# Shaping a nanobody against ribosomal protein uS8

The target, small ribosomal subunit protein uS8: MSMSDPIADMLTRIRNAQQVDKTTVTMPASKLKVAIATVLKDEGYIDGYSVKGTQAKPELEITLKYYAGRPVIERIERVSRPGLRIYKGRTSIPQVMNGLGVAIVSTSRGVMTDRKARANGVGGEVLCYVA

The starting nanobody: DVQLVESGGGLVQAGGSLGLSCAASGTISGVLAMGWYRQAPGKQREMVATSFVFRSPLYADSAKGRFTISRDNAKNTVYLQMNSLKPEDTAVYYCNYLARNSRGSLEVYWGQGTQVTVSS

Here is the predicted structure of the unmutated complex.
């Protein structure tokens, strides 16, 4: 079937890989997926990522992070979807788990956390919640 | 399930220091984050500092360089050392925990708060 939401696919691959305790998960790369992976790494939710393969068929490999035998990412949820996009202004970006998680937001200044978006005075499309 | 108890609040002169602590009791299967928030009269509750098990701590801009968060994982206790206190730091300080409850569900728990008053 066609892939109507590549970001939802990314998040599902991460969840599935964590459920079976895999060290890495791979998917077709895209600029947006790499940007999301960068935020996840900077926030400490993953150990890292790399882009492999050819320029014609790049692959994103994420190294998953575990603490005390459990995945660090407890929840990762798609928010904005192609059939229902969710945009929030700088003052309306929601907090996740009262600020203990993050929202990943696509802004005119790049993909960043809700905290960074508020600090930069920008809003955008809310891609996902992570906790 | 989980009860949080803050301590260490009180009255201090500007330029002074205070140490806050917050201990969790009850059944906790895993603590992912512990934080300090504060609420001054007439203002919204704001993050001061957060300690995570999986990354370095976060600090509010107003706290950077003056406040230090630390934790004792064995005791499920988080601390906030507050130095160079200013009158604008006057607030009720709340701790919170992101943790799994006895059923394994991820929840946020809040303490009752402790008053910090900084006089000029």
């Amino acid at each position: 079937m066609s892939m109507s939401d590549p970001i939802a696919d990314m998040l599902t691959r991460i969840r599935n890989a964590q459920q079976v305790d895999k060290t890495t998960v791979t998917m077709p790369a895209s600029k947006l997926k790499v940007a999301i992976a960068t935020v996840l790494k900077d926030e400490g939710y993953i150990d890292g990522y790399s882009v492999k393969g050819t320029q014609a068929k790049p692959e994103l490999e994420i190294t998953l992070k575990y603490y005390a035998g459990r995945p660090v990412i407890e929840r990762i949820e798609r928010v904005s979807r192609p059939g229902l996009r969710i945009y929030k202004g700088r003052t309306s970006i929601p907090q996740v788990m009262n600020g203990l998680g993050v929202a990943i937001v696509s802004t005119s200044r790049g993909v960043m956390t809700d905290r960074k978006a508020r600090a930069n005075g920008v809003g955008g499309e809310v891609l996902c919640y992570v906790a | 399930d989980v009860q949080l108890v803050e301590s260490g609040g009180g009255l201090v002169q500007a330029g002074g220091s205070l140490g806050l602590s917050c201990a969790a009791s009850g059944t906790i299967s895993g603590v992912l984050a512990m934080g300090w928030y504060r609420q001054a009269p007439g203002k919204q509750r704001e993050m001061v500092a957060t300690s995570f098990v999986f990354r370095s701590p976060l600090y509010a801009d107003s706290a950077k360089g003056r406040f230090t968060i630390s934790r004792d994982n064995a005791k499920n206790t988080v601390y906030l050392q507050m130095n160079s206190l200013k009158p604008e730091d006057t607030a009720v300080y709340y701790c919170n925990y992101l943790a799994r409850n006895s059923r394994g569900s991820l929840e946020v728990y809040w303490g009752q708060g402790t008053q910090v008053t900084v006089s000029s």

The site on the target spans helical residues Glu43 and Arg115, strand residues Glu74 and Ala131, and loops containing Gly44, Tyr45, Lys65, Tyr67, Arg70 to Val72, and Met97 to Leu100. Numbering runs sequentially along each chain, without an antibody scheme.

Every structure and binding outcome here is a computational prediction, not a measurement. Each variant mutates the parent, the best binder so far, and is compared with it.

## 1. Binder positions 30 and 108

What is the predicted impact of aspartate in place of Gly30 and glutamine in place of Val108?

Predicted binding strength increases. In CDR3, Val108 lies against target Met97, Asn98 and Leu100; glutamine keeps the Leu100 contact and hydrogen-bonds to the Met97 backbone. In CDR1, Gly30 has no steady partner, while aspartate brings a complementary charge just within reach of target Arg70. Either mutation may help, and both pass into the new parent.

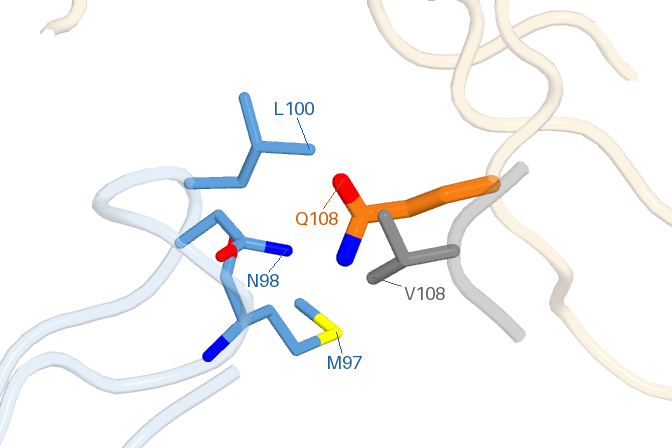
Glutamine in place of Val108 beside target Met97, Asn98 and Leu100, with the old side chain gray, the new one orange and target residues blue. Only one of the repeated predictions is pictured each time, with dashes for its possible hydrogen bonds; the text follows the consensus of the predictions, so the two can differ.

## 2. Binder positions 30, 52 and 100

Is complex formation favoured or disfavoured by methionine in place of Asp30, glutamine in place of Phe52 and asparagine in place of Arg100?

Strongly disfavoured, the model predicts. Met30 gains contact with target Tyr67, Ala68 and Arg70, and Gln52 replaces aromatic packing against target Leu100 with a backbone hydrogen bond. Asn100 hydrogen-bonds to target Arg70 but gives up arginine's salt bridge to target Glu74. The lost charge pair and ring may outweigh the gains. The parent stays.

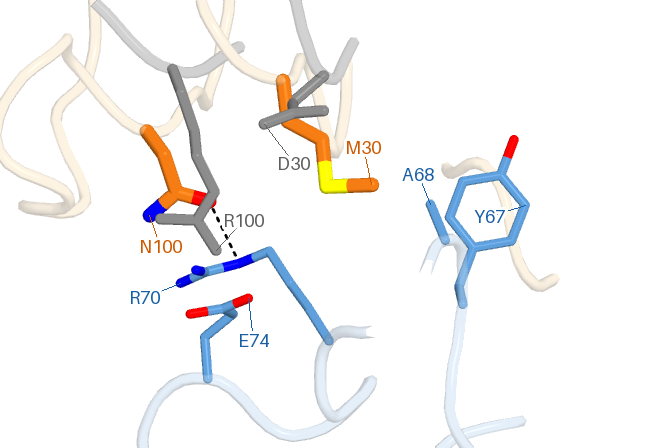
Asparagine in place of Arg100 and methionine in place of Asp30, with target Tyr67, Arg70 and Glu74.

## 3. Binder positions 32 and 54

True or false: arginine in place of Leu32 and threonine in place of Phe54 strengthen binding.

True, binding is predicted to improve. Leu32 rests against target Tyr67, whereas arginine hydrogen-bonds to the backbone of target Pro71. In CDR2, Thr54 loses the ring's contacts with target Gly44 and Tyr45, but keeps Val72 and the backbone bond to Lys65, and adds Tyr67. Binder Arg55 also gains a bond to the target's Leu100 backbone. The credit cannot be divided, and both mutations carry forward.

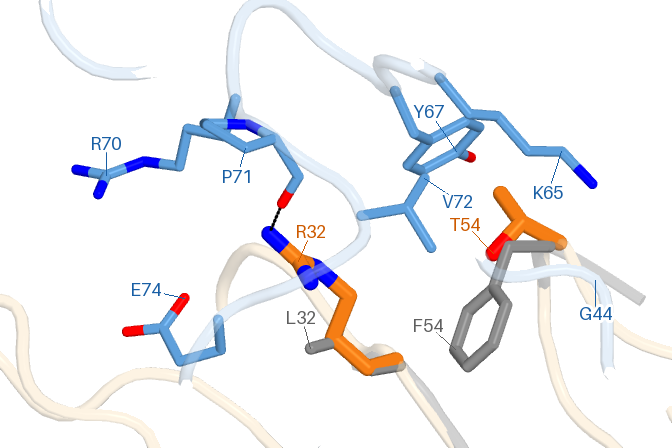
Threonine in place of Phe54 and arginine in place of Leu32, with target Lys65, Tyr67, Pro71 and Val72.

## 4. Binder positions 55, 58 and 100

Would serine in place of Arg55, isoleucine in place of Leu58 and asparagine in place of Arg100 tighten or loosen the grip?

Loosen it greatly, by prediction. Arg55 forms a salt bridge with target Glu43 and hydrogen bonds to target Tyr45 and nearby backbone; short serine only grazes this patch. Asn100 reduces the salt bridge with target Glu74 to a hydrogen bond. Ile58 sits closer against target Arg115, apparently too little compensation. The parent is kept.

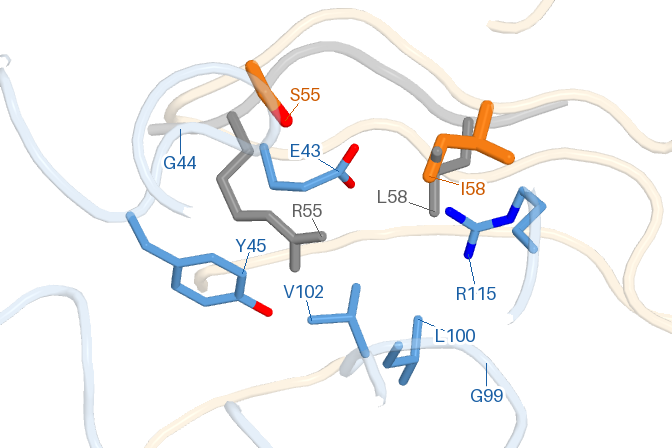
Serine in place of Arg55 and isoleucine in place of Leu58, with target Glu43, Tyr45 and Arg115.

## 5. Binder positions 30 and 55

How do serine in place of Asp30 and phenylalanine in place of Arg55 affect binding strength?

Predicted strength falls sharply. In the parent, Asp30 forms a salt bridge with target Arg70, as Arg55 does with target Glu43. Neither neutral replacement finds a steady partner. The binder shifts, and its Arg32 and Thr54 lose their bonds to the target backbone, suggesting that the charge pairs help position it. Neither mutation is kept.

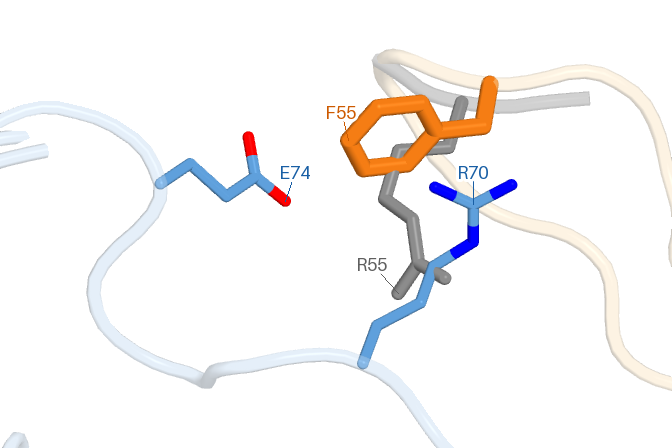
Phenylalanine in place of Arg55, with the old binder overlaid on the new pose and target Arg70 and Glu74 drawn.

## 6. Binder positions 30, 98 and 100

Do asparagine in place of Asp30, isoleucine in place of Leu98 and alanine in place of Arg100 favour or disfavour the complex?

They are predicted to disfavour it heavily. The model cannot place this variant reliably, so its contacts are unknown. The mutations remove the charges that pair with target Arg70 and Glu74 and reshape the side chain against target Met97 and Leu100. Any could contribute, and the parent stands.

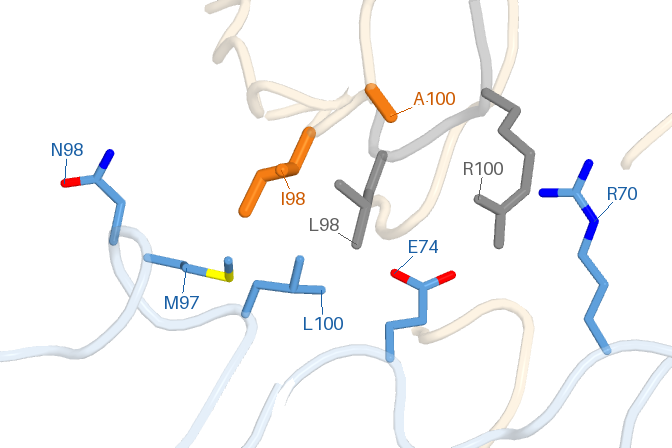
Isoleucine in place of Leu98 and alanine in place of Arg100, with target Arg70, Glu74, Met97 and Leu100.

## 7. Binder positions 54, 56 and 98

True or false: phenylalanine in place of Thr54, glycine in place of Ser56 and histidine in place of Leu98 strengthen binding.

True, modelled binding improves. The restored Phe54 trades target Tyr67 for Tyr45, an aromatic partner, while keeping Val72 and the Lys65 backbone bond. His98 covers target Met97 and Leu100 as leucine does. Position 56 has no steady contact either way, though glycine may let the loop bend more easily. The contacts single out no cause, and all three mutations join the parent.

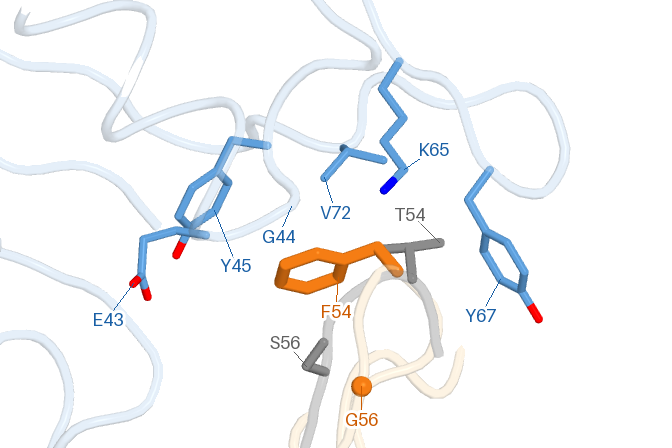
Phenylalanine in place of Thr54 and glycine in place of Ser56, with target Tyr45, Lys65, Tyr67 and Val72.

## 8. Binder positions 54 and 58

Would leucine in place of Phe54 and isoleucine in place of Leu58 tighten or loosen the hold?

The prediction is a far looser hold. Leu54 keeps target Val72 and the Lys65 bond but exchanges Tyr45 for Tyr67, and Ile58 draws back from target Arg115. Poorer fit is plausible, yet variant 3 improves with similar losses, so the contacts do not explain the drop. The parent is unchanged.

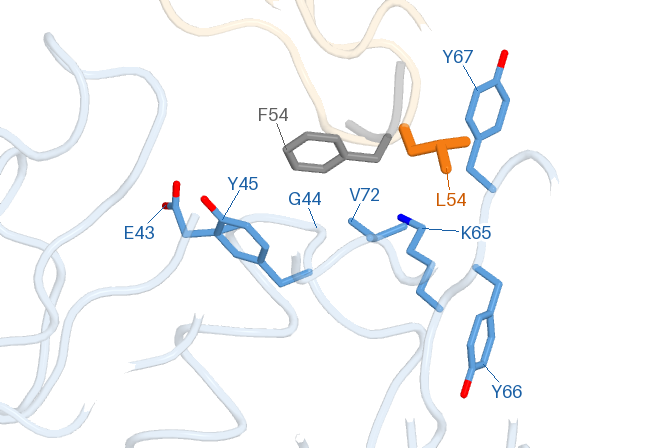
Leucine in place of Phe54, with target Tyr45, Lys65, Tyr67 and Val72.

## 9. Binder positions 32 and 58

What happens to binding with glutamine in place of Arg32 and glycine in place of Leu58?

It is predicted to weaken greatly, with no dependable binding position. In the parent, Arg32 bonds to the backbone of target Val72 and lies against Glu74, while Leu58 meets target Arg115. Glutamine is shorter and uncharged, and glycine has no side chain, so both supports may fail. The parent remains.

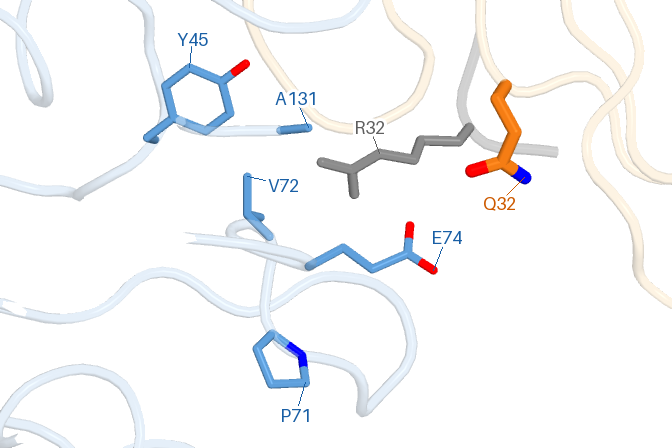
Glutamine in place of Arg32, with target Pro71, Val72 and Glu74.

## 10. Binder positions 52, 54 and 106

Is the complex favoured or disfavoured by aspartate in place of Phe52, valine in place of Phe54 and threonine in place of Leu106?

Strongly disfavoured in the model. Asp52 loses the ring's contact with target Leu100, a greasy partner ill suited to a charge. Val54 still touches target Val72 but loses Tyr45 and the Lys65 backbone bond. Thr106 swaps packing against target Glu74 for a hydrogen bond, which apparently cannot compensate. The variant is dropped.

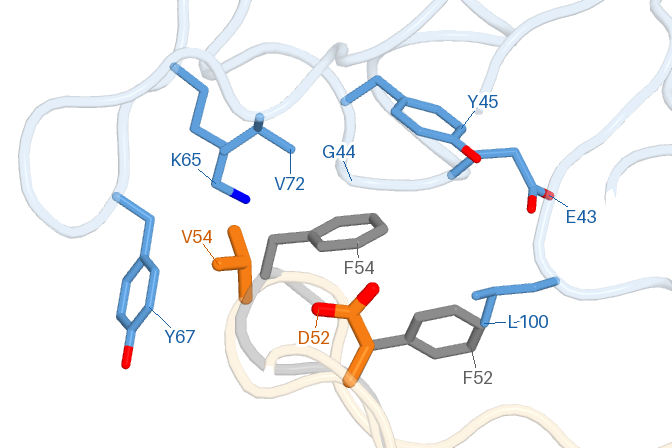
Valine in place of Phe54 and aspartate in place of Phe52, with target Tyr45, Lys65, Val72 and Leu100.

## 11. Binder positions 55 and 100

True or false: threonine in place of Arg55 and lysine in place of Arg100 strengthen binding.

False; predicted binding is much weaker. The binder docks differently, with both arginines' salt bridges gone. Thr55 hydrogen-bonds to target Arg70, while Lys100 merely skims target Tyr45 and the loop from Gly99 to Val102. Keeping a positive charge at binder position 100 does not preserve the arrangement here, though lysine cannot be blamed alone. The parent stays.

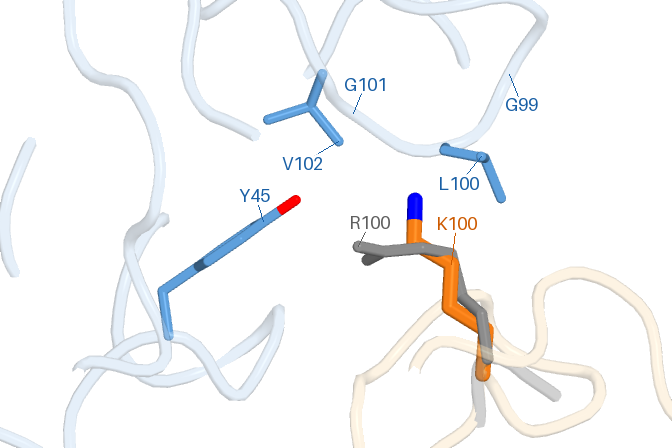
Lysine in place of Arg100 near target Tyr45 and Gly99 to Val102, with the old binder overlaid on the new pose.

## 12. Binder positions 58 and 98

Would glutamine in place of Leu58 and phenylalanine in place of His98 tighten or loosen the grip?

Loosen it substantially, the model suggests. Polar Gln58 only brushes target Arg115, where leucine sits snugly. Phe98 meets the same target residues as histidine, Met97 and Leu100, while binder Arg32 loses contact with target Glu74. These modest changes leave the size of the decline unexplained. Neither mutation carries forward.

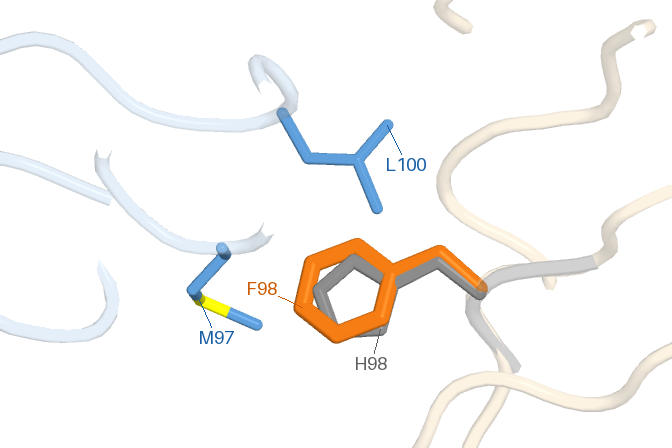
Phenylalanine in place of His98, with target Met97 and Leu100.

## 13. Binder positions 30, 55 and 58

What is the impact of asparagine in place of Asp30, histidine in place of Arg55 and tyrosine in place of Leu58?

Computed binding strength decreases steeply. Asn30 still hydrogen-bonds to target Arg70, His55 still touches target Glu43, and Tyr58 takes over leucine's contact with target Arg115. However, the salt bridges from positions 30 and 55 vanish, a likely cost even though binder Arg32 gains one with target Glu74. The parent is retained.

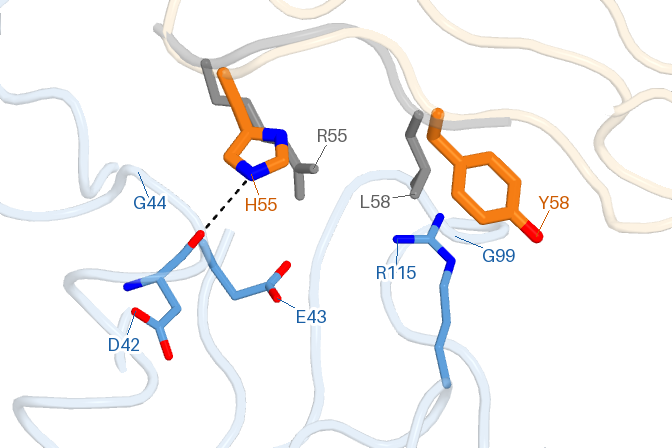
Histidine in place of Arg55 and tyrosine in place of Leu58, with target Glu43, Gly44 and Arg115.

## 14. Binder positions 50, 96 and 100

Is association favoured or disfavoured by tyrosine in place of Thr50, aspartate in place of Asn96 and leucine in place of Arg100?

It is predicted to be heavily disfavoured, and the binder's placement is uncertain. Thr50 and Asn96 lie at the fringe of target Leu100, where added bulk or charge may fit poorly. Leucine also cannot replace arginine's salt bridge with target Glu74. The parent stands.

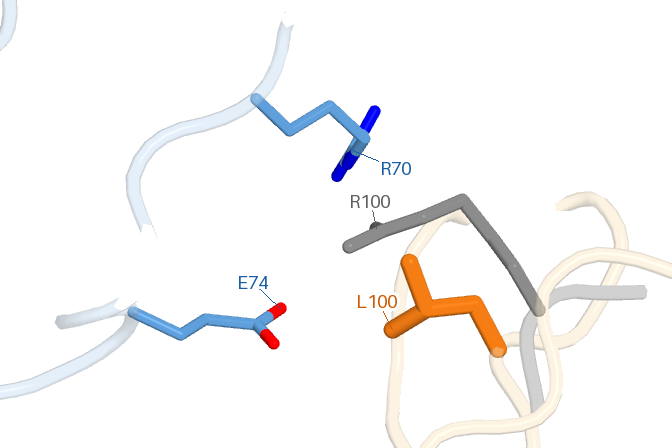
Leucine in place of Arg100, with target Arg70 and Glu74.

## 15. Binder positions 54 and 55

True or false: tryptophan in place of Phe54 and leucine in place of Arg55 strengthen binding.

False; binding is expected to be far weaker. Trp54 keeps target Val72 and the Lys65 bond, and gains Tyr67 while losing Tyr45. Leu55 touches target Glu43 without pairing with its charge. Losing that salt bridge probably outweighs removing a positive charge near target Arg115. The variant is set aside.

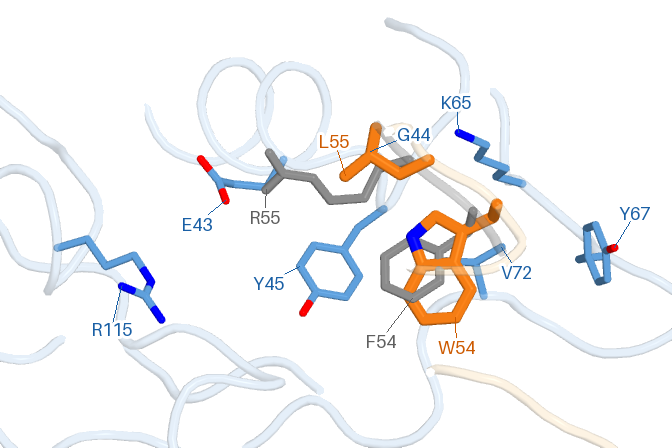
Tryptophan in place of Phe54 and leucine in place of Arg55, with target Glu43, Tyr45, Tyr67 and Val72.

## 16. Binder positions 33 and 108

Would leucine in place of Ala33 and asparagine in place of Gln108 tighten or loosen the hold?

Loosen it greatly, by prediction, leaving no reliable docking. In the parent, Gln108 hydrogen-bonds to target Asn98 and rests against target Leu100, and shorter asparagine may not reach. Ala33 just grazes that same leucine, so a larger side chain might crowd it. The parent is kept.

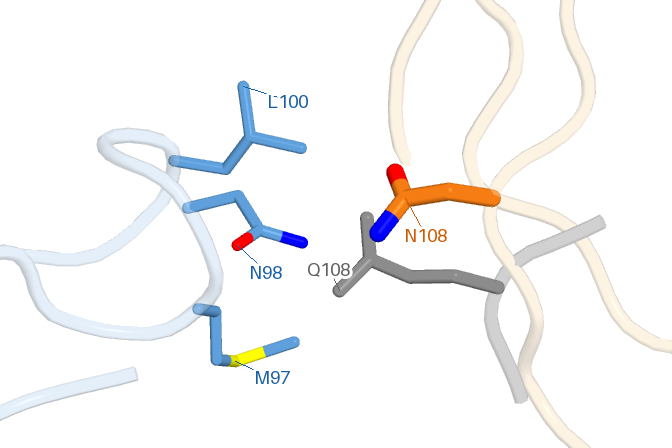
Asparagine in place of Gln108, with target Met97, Asn98 and Leu100.

## The final design

Variant 7 is the best overall, with a confidently modelled interface and far better predicted binding than the start. It carries the new residues Asp30, Arg32, Gly56, His98 and Gln108.

Its sequence: DVQLVESGGGLVQAGGSLGLSCAASGTISDVRAMGWYRQAPGKQREMVATSFVFRGPLYADSAKGRFTISRDNAKNTVYLQMNSLKPEDTAVYYCNYHARNSRGSLEQYWGQGTQVTVSS

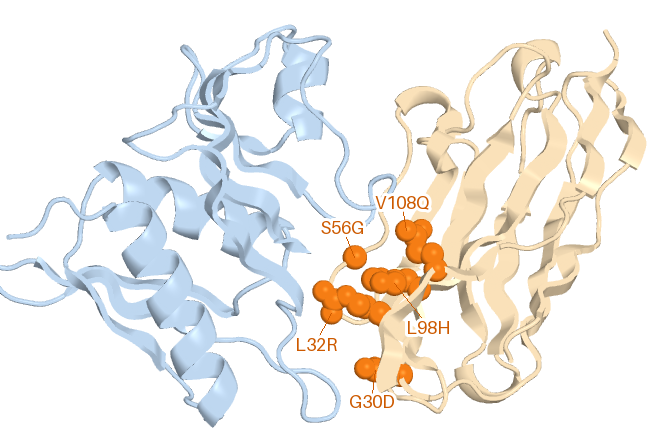
The final complex, with the target pale blue, the binder pale orange and side chains that differ from the start as orange spheres.

## What this target wants

No mutation is tested alone, so these preferences are inferences. The predictions favour three charged anchors on the binder: Asp30 for target Arg70, Arg55 for target Glu43, and Arg100 for target Glu74. Every variant replacing one fares far worse, even though both arginines sit near positive target residues.

Around the target's loop from Met97 to Leu100, the predictions favour packing from binder Phe52 and His98, with hydrogen bonds to target Asn98 from Gln108 and framework Tyr37. Binder position 54 suits a side chain that meets target Val72 while its backbone bonds to Lys65; phenylalanine and threonine both appear in improved variants. Long binder Arg32 reaches the target backbone near Val72, and Leu58 rests against target Arg115.

The predictions argue against neutralising the anchors, making binder position 52 polar, replacing Leu58, or adding bulk at binder positions 33 and 50. A new hydrogen bond or salt bridge does not by itself signal improvement, since several variants gain one and still lose predicted affinity.